# Editing a minibinder against a GNAT family N-acetyltransferase

The target is a GNAT family N-acetyltransferase from Lactobacillaceae.

Target sequence: MDYKVEENRIIASDDQQPFVGEISFPKVTGVPDRVVVVERVFVHPDYRGQGIAAELVRQFVKYATTHQLTVKLMCPYAVKQFKAHPEYQQLLLPEDRF

Starting binder sequence: GNGDEPNEEEDERLERLPEKILGYMRKHRIRPPSSLKEMKKILEKIMEELGFSEEEREMVRESYLYFKNTVIIRMAEEEERRRRQ

Folding the sequences together gives this model.
Amino acid sequence: MDYKVEENRIIASDDQQPFVGEISFPKVTGVPDRVVVVERVFVHPDYRGQGIAAELVRQFVKYATTHQLTVKLMCPYAVKQFKAHPEYQQLLLPEDRF
Amino acid sequence: GNGDEPNEEEDERLERLPEKILGYMRKHRIRPPSSLKEMKKILEKIMEELGFSEEEREMVRESYLYFKNTVIIRMAEEEERRRRQ
Repeated sequence: MDYKVEENRIIASDDQQPFVGEISFPKVTGVPDRVVVVERVFVHPDYRGQGIAAELVRQFVKYATTHQLTVKLMCPYAVKQFKAHPEYQQLLLPEDRF
Repeated sequence: GNGDEPNEEEDERLERLPEKILGYMRKHRIRPPSSLKEMKKILEKIMEELGFSEEEREMVRESYLYFKNTVIIRMAEEEERRRRQ
């Protein structure tokens, strides 16, 4: 499974399916430039149950950490992942931590 | 479902609930607090006042941070839109 960082999303793909899934963080009006808002995690129905959604979040956390970004979560799946992985929560503002 | 997978039906239902909460907050001129703890209290009060079903209450309670961020960001977008007029 290949993971590619684009401007406002990370895409998962393999040899058979050029779009297996994504984690999207589009620019959102009213949010500071250094803050990234996660709006969607999606996995193609034929690829579910393989841990791809969790890996998309992990790849995003690596990207956000490398670029020293602050993260806001507007995706219920991403909220679940950050609850389950306390080490991700350093990317959140103190008032957003669990 | 599977707790580690996104759920499109759940996501669609979760998109409708923030609008009910925002409507109440606009009508009553309530500004969302920045702290998650205080936002939980406000969300519980709004759900009681609007008579959310038990299923709807469970969805909000599983993801307070989603509702907090969604409400705050949508209000900030609305305020930004007004300033540009």

All structures and binding effects here are model predictions, not experimental findings.

## Round 1: Pro6 to Phe

The binder's Pro6, in its N-terminal loop, rests against the target's Val41, Ala53 and Tyr77. What happens to binding when it becomes Phe?

Prediction: Binding probably stays level. Phe6 meets the target's Arg48 instead, while the binder's Asp4 and Glu5 lose hydrogen bonds to the target's Tyr77 and Gly49. Gains and losses may cancel. The starting design stays.

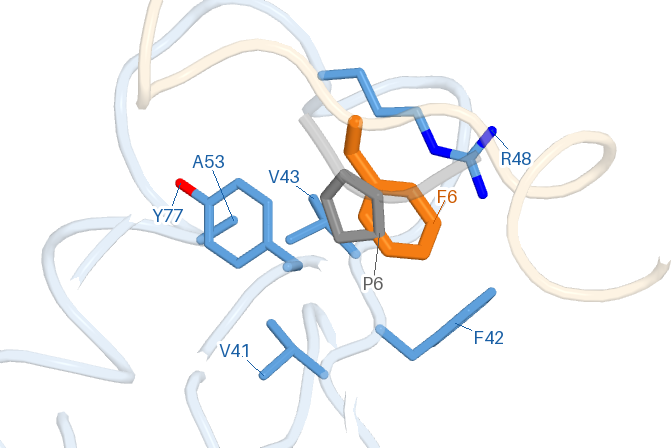
Pro6 to Phe near the target's Val41, Arg48 and Tyr77, with the old side chain gray, the new one orange and target residues blue. Only one of the repeated predictions is pictured each time, with dashes for its possible hydrogen bonds; a bond that most other predictions lack is treated as absent in the text.

## Round 2: Gly3 to Pro, Leu65 to Pro, Tyr66 to Phe

The binder's loop residue Gly3 grazes the target's Tyr77 and Lys80. In helix 3, Leu65 touches the target's Val79, Asp96 and Phe98, and Tyr66 its Met74, Cys75 and Pro76. Is binding lower or higher after these edits?

Prediction: Higher. Pro3 forms a backbone hydrogen bond with the target's Gln81, and Val79 passes from binder position 65 to Phe66. A stiffer loop or a ring without a hydroxyl could help, though neither is tested alone. This becomes the best design so far.

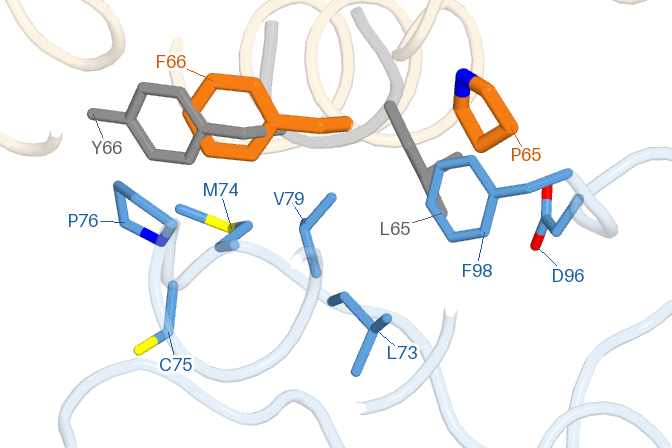
Tyr66 to Phe and Leu65 to Pro near the target's Met74, Pro76, Val79 and Phe98.

## Round 3: Pro3 to Glu, Asn69 to Tyr, Thr70 to Ser

The binder's Pro3 bonds to the target's Gln81. In helix 3, Asn69 hydrogen-bonds to the target's Lys72, and Thr70 brushes its Met74. What's the binding verdict?

Prediction: Strongly unfavorable, with no reliable bound arrangement. Tyr may be too bulky at 69, or Glu may loosen the loop, but the causes cannot be separated. The edits are dropped.

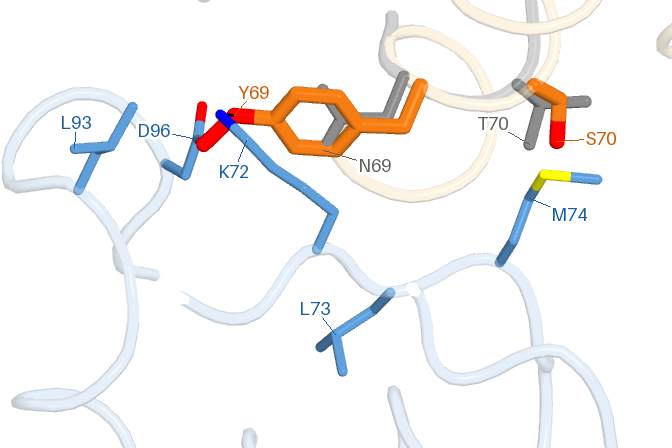
Asn69 to Tyr and Thr70 to Ser near the target's Lys72, Met74 and Asp96.

## Round 4: Glu62 to Ser, Asn69 to Glu

In binder helix 3, the backbone of Glu62 hydrogen-bonds to the target's Lys83, while Asn69 lies against its Lys72. What happens to binding with Ser and Glu in their places?

Prediction: Binding probably deteriorates sharply, and the binder finds no convincing placement. Glu69 could in principle pair with the target's Lys72, but it would also bring negative charge near Asp96. Ser62 may share the blame. Neither edit is kept.

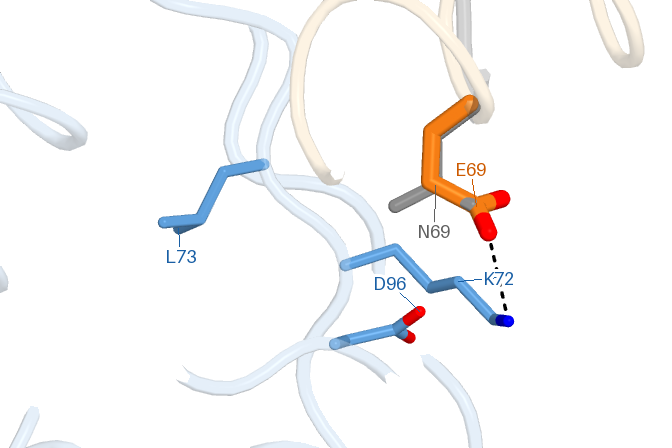
Asn69 to Glu near the target's Lys72, Leu73 and Asp96.

## Round 5: Asp11 to Glu, Lys68 to His

The binder's Asp11, in helix 1, touches the target's Pro76. Lys68, in helix 3, sits near the target's Lys72 and forms a salt bridge with its Asp96. Is binding lower or higher afterward?

Prediction: Lower. Glu11 still touches Pro76, though the binder's Glu15 no longer does. His68, shorter and mostly uncharged, holds no lasting contact, making the missing salt bridge a plausible cause. Both edits are discarded.

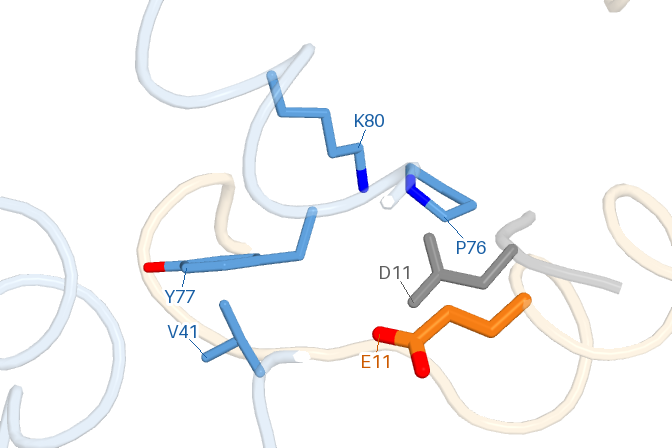
Asp11 to Glu near the target's Pro76, Tyr77 and Lys80.

## Round 6: Pro6 to Phe, Pro65 to Leu

The binder's Pro6 now touches the target's Ala53 and Tyr77, and Pro65 its Asp96 and Phe98. What's the binding verdict on this pair?

Prediction: Unfavorable, with weaker binding. Phe6 adds the target's Val41, Phe42 and Arg48, but the binder's Glu5 loses its hydrogen bonds to the backbone of target Gly49 and Gly51. Leu65 keeps the same partners as Pro. Since Phe6 alone was neutral in the starting design, Leu65 may be the liability, though the contacts do not show why. Neither is retained.

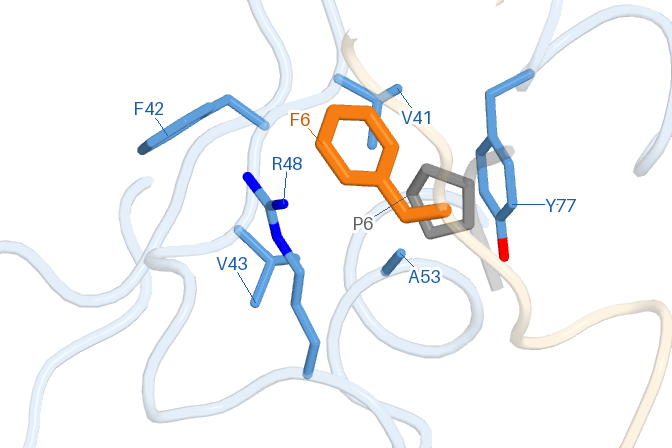
Pro6 to Phe near the target's Val41, Phe42, Arg48 and Tyr77.

## Round 7: Ile73 to Met, Arg74 to Pro

In binder helix 3, Ile73 nestles among the target's Val28, Val31, Val37 and Met74, and Arg74 also lies against that methionine. What happens to binding after these edits?

Prediction: Binding probably deteriorates greatly. Met73 leaves this hydrophobic patch for the target's Lys72, and Pro74 has no stable partner. Proline lacks the backbone NH that a helix needs, so it may distort the helix and compound the loss of Ile. The edits are dropped.

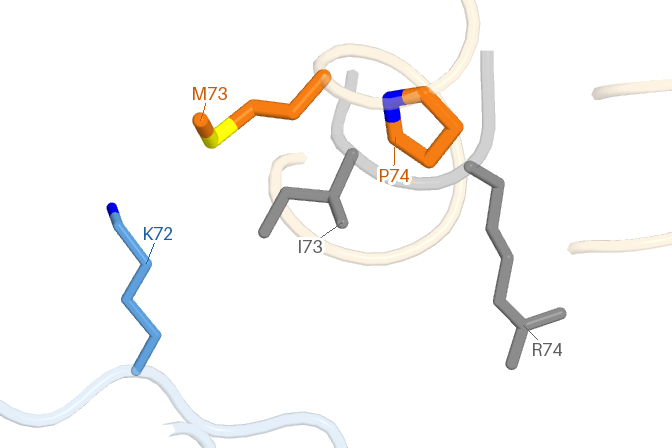
Ile73 to Met and Arg74 to Pro near the target's Lys72, with the old binder laid onto the new pose.

## Round 8: Asn69 to Gln

The binder's Asn69 leans on the target's Lys72 and hydrogen-bonds to it. Gln carries the same amide one carbon farther out. Is binding lower or higher?

Prediction: Much lower. Gln69 touches the target's Lys72 and Asp96, but its hydrogen bond goes to the backbone of Leu73 instead. The binder's Phe66 also comes off the target's Pro76, suggesting that the longer side chain nudges the helix out of place. Asn69 stays.

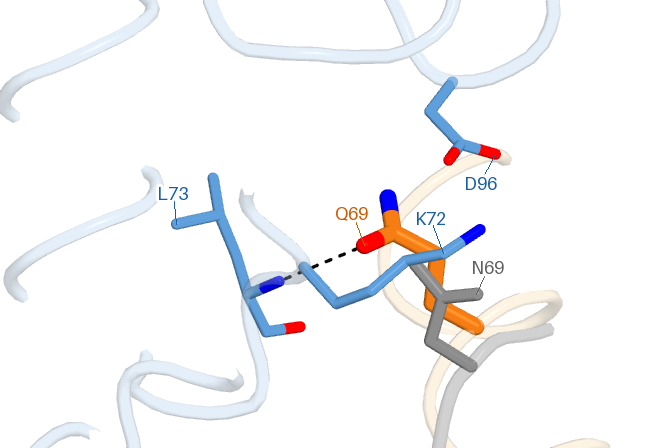
Asn69 to Gln near the target's Lys72, Leu73 and Asp96.

## Round 9: Ser63 to Trp

The binder's Ser63, in helix 3, hydrogen-bonds to the target's Lys83. What's the binding verdict on Trp here?

Prediction: Indifferent, with no real change. Trp63 lies against the target's Val79 and Lys80, and the binder's Asp11 and Glu62 gain salt bridges with Lys80 and Lys83. The N-terminal loop loses contacts with the target's Ala53, Ala54 and Lys80, perhaps offsetting those gains. Ser63 stays.

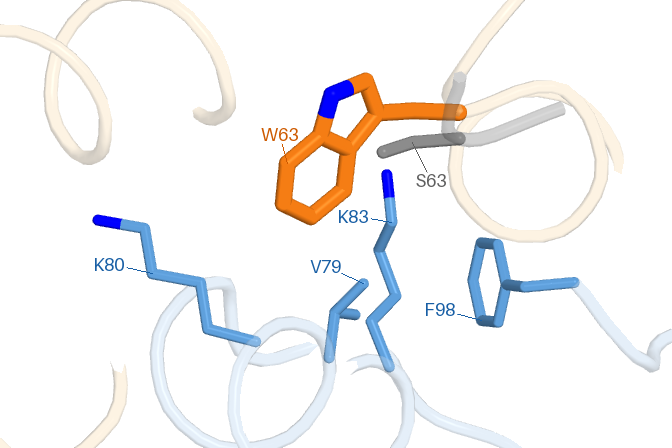
Ser63 to Trp near the target's Val79, Lys80 and Lys83.

## Round 10: Asp4 to Tyr, Pro6 to Tyr, Glu62 to Ile

The binder's loop residue Asp4 touches the target's Ala54 and hydrogen-bonds to its Tyr77 and Gln81. Pro6 meets the target's Ala53 and Tyr77, and Glu62 bonds to its Lys83. What happens to binding with all three replaced?

Prediction: Binding probably deteriorates severely, leaving no trustworthy model of the complex. Two large rings may crowd the loop and disrupt the anchor at position 4, although Ile62 could also contribute. None is kept.

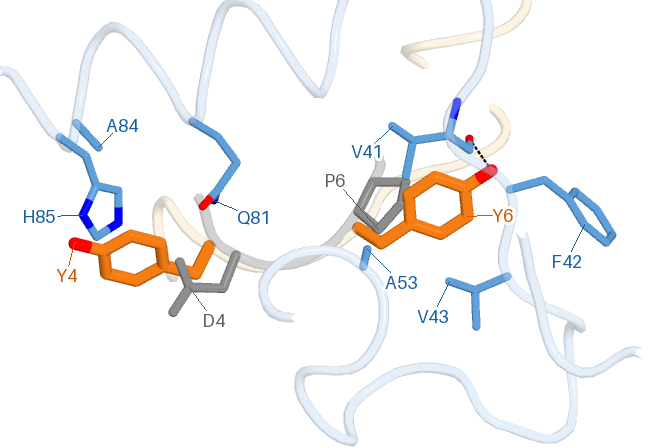
Pro6 to Tyr and Asp4 to Tyr near the target's Val41, Phe42, Ala53 and Gln81.

## Round 11: Glu15 to Leu, Glu62 to Phe

The binder's Glu15, in helix 1, touches the target's Pro76, and the Glu62 backbone bonds to its Lys83. Is binding lower or higher with hydrophobic residues at both positions?

Prediction: Lower. Leu15 keeps the Pro76 contact, but the binder's Phe66 loses it. Phe62 rests on Lys83 without the hydrogen bond. Removing an acid beside that lysine may be costly, though either edit could be responsible. Both are dropped.

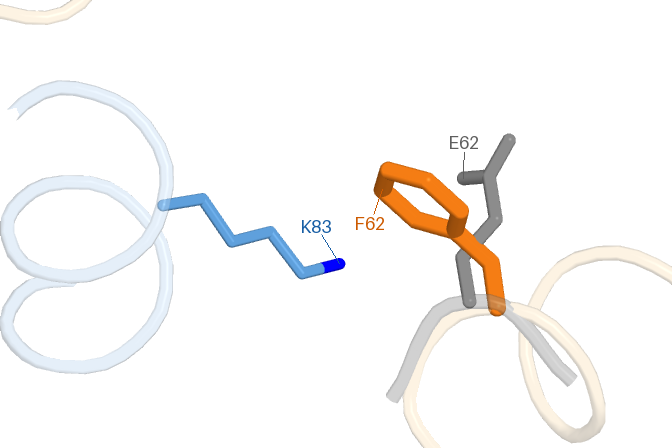
Glu62 to Phe beside the target's Lys83.

## Round 12: Asn69 to Ile

The binder's Asn69 still has its hydrogen bond to the target's Lys72. What's the binding verdict on nonpolar Ile?

Prediction: Favorable, with stronger binding. Ile69 gives up the bond but fits against the target's Lys72, Met74 and Asp96. Length and polarity both seem to matter, since Asn and Ile are compact, whereas the Gln, Glu and Tyr tried here are longer and polar at the tip. Ile69 joins the best design so far.

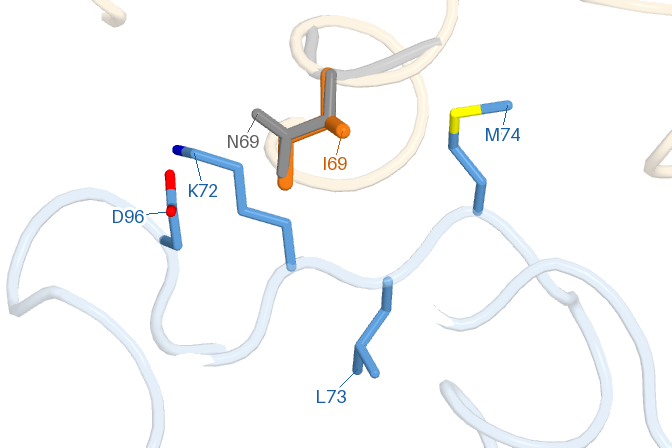
Asn69 to Ile near the target's Lys72, Met74 and Asp96.

## Round 13: Leu36 to Met, Ile73 to Leu

The binder's Leu36, in helix 2, only skims the target's Glu95. Ile73 touches the target's Val28, Val37 and Met74. What happens to binding after these conservative edits?

Prediction: Binding probably deteriorates markedly. Met36 remains peripheral, while Leu73 keeps Met74 but loses both valines. As with Met73 earlier, hydrophobicity seems insufficient without Ile's shape, although neither replacement is tested alone. The edits are discarded.

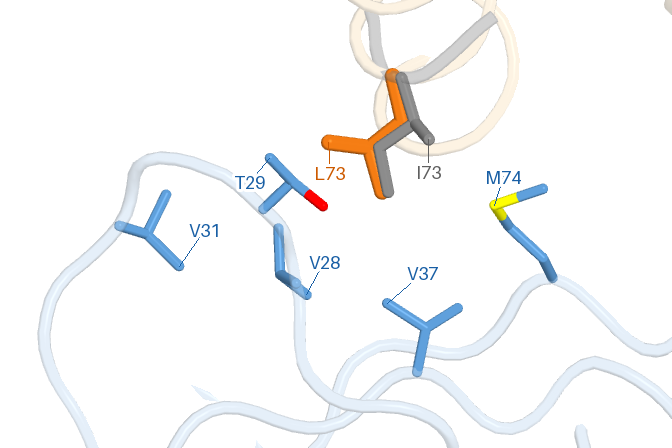
Ile73 to Leu near the target's Val28, Val37 and Met74.

## Round 14: Glu15 to Arg, Ser34 to Arg

The binder's Glu15 touches the target's Pro76, while Ser34, in a loop, has no regular target partner. Is binding lower or higher with Arg at both?

Prediction: Higher. Arg15 hydrogen-bonds to the backbone of the target's Glu39, and the binder's Lys68 regains a bond to the backbone of target Glu95. Arg34 makes no consistent contact. Arg15's reach is the more visible explanation, but added positive charge from either edit could help. Both are carried forward.

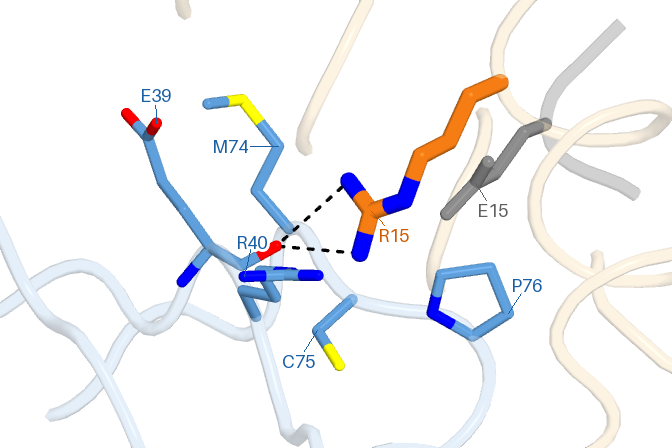
Glu15 to Arg near the target's Glu39, Arg40 and Pro76.

## Round 15: Glu5 to Asp, Arg74 to Lys, Glu77 to Asp

The binder's loop residue Glu5 hydrogen-bonds to the backbone of the target's Gly49 and Gly51. In helix 3, Arg74 touches the target's Met74, and Glu77 its Val28. What's the binding verdict on these charge-preserving edits?

Prediction: Strongly unfavorable, and no dependable binding geometry emerges. Each side chain gets shorter, so reach may matter as well as charge, and Asp also suits helices less well than Glu. No single edit can be blamed, and none is kept.

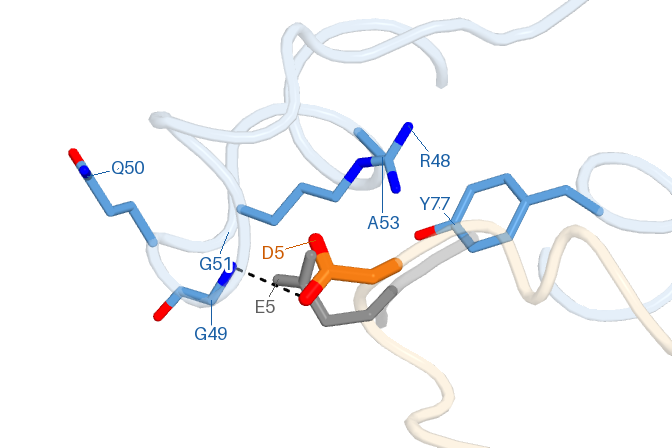
Glu5 to Asp near the target's Arg48, Gly49 and Gly51.

## Round 16: Pro6 to Phe, Glu77 to Gln

The binder's Pro6 touches the target's Ala53 and Tyr77, and Glu77 its Val28. What happens to binding with Phe and Gln?

Prediction: Binding probably improves. Phe6 meets the target's Val41, Phe42, Arg48 and Tyr77, and the binder's Glu5 trades its glycine contacts for a backbone bond to target Lys80. Gln77 hydrogen-bonds to the backbone of the target's Thr29 and removes a negative charge near Glu39. Phe6 brought no gain earlier, so Gln77 or the changed surroundings may make the difference. Both edits are kept.

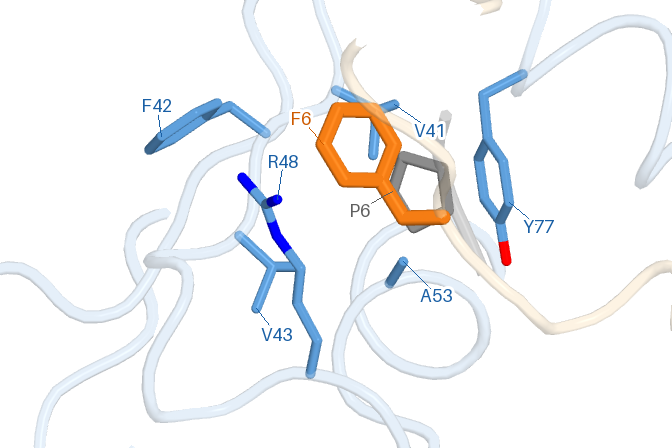
Pro6 to Phe near the target's Val41, Phe42, Arg48 and Tyr77.

## The resulting design

The best design overall comes from round 16 and is predicted to bind far better than the start, with a confidently modelled interface. It carries Pro3, Phe6, Arg15, Arg34, Pro65, Phe66, Ile69 and Gln77.

Final binder sequence: GNPDEFNEEEDERLRRLPEKILGYMRKHRIRPPRSLKEMKKILEKIMEELGFSEEEREMVRESYPFFKITVIIRMAQEEERRRRQ

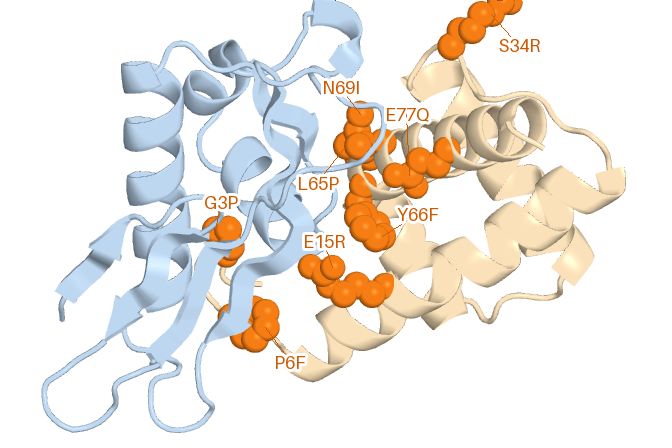
The whole final complex, with the target pale blue, the binder pale orange and side chains that differ from the start as orange spheres.

## What this target wants

The predictions favor a nonpolar face on binder helix 3, with Pro65 against the target's Val79 and Phe98, Phe66 over Met74, Cys75 and Pro76, Ile69 against Leu73 and Met74, and Ile73 on Val37. Of these, only Ile69 shows its benefit as a lone edit.

Around that face, they favor polar binder residues with enough reach: Lys68 for the target's Asp96, Arg15 and Gln77 for the backbone of its Glu39 and Thr29, Arg74 along its Met74, and Glu62 beside its Lys83. In the N-terminal loop, the binder's Pro3 and Asp4 hold the target's Gln81 and Tyr77, while position 6 accepts Pro or Phe depending on context.

The predictions argue most directly against Gln at binder position 69. Evidence from combined edits also discourages Glu or Tyr at 69, replacing Ile73, Lys68 or Glu62, proline at 74, Tyr at both 4 and 6, and shortening positions 5, 74 and 77 together.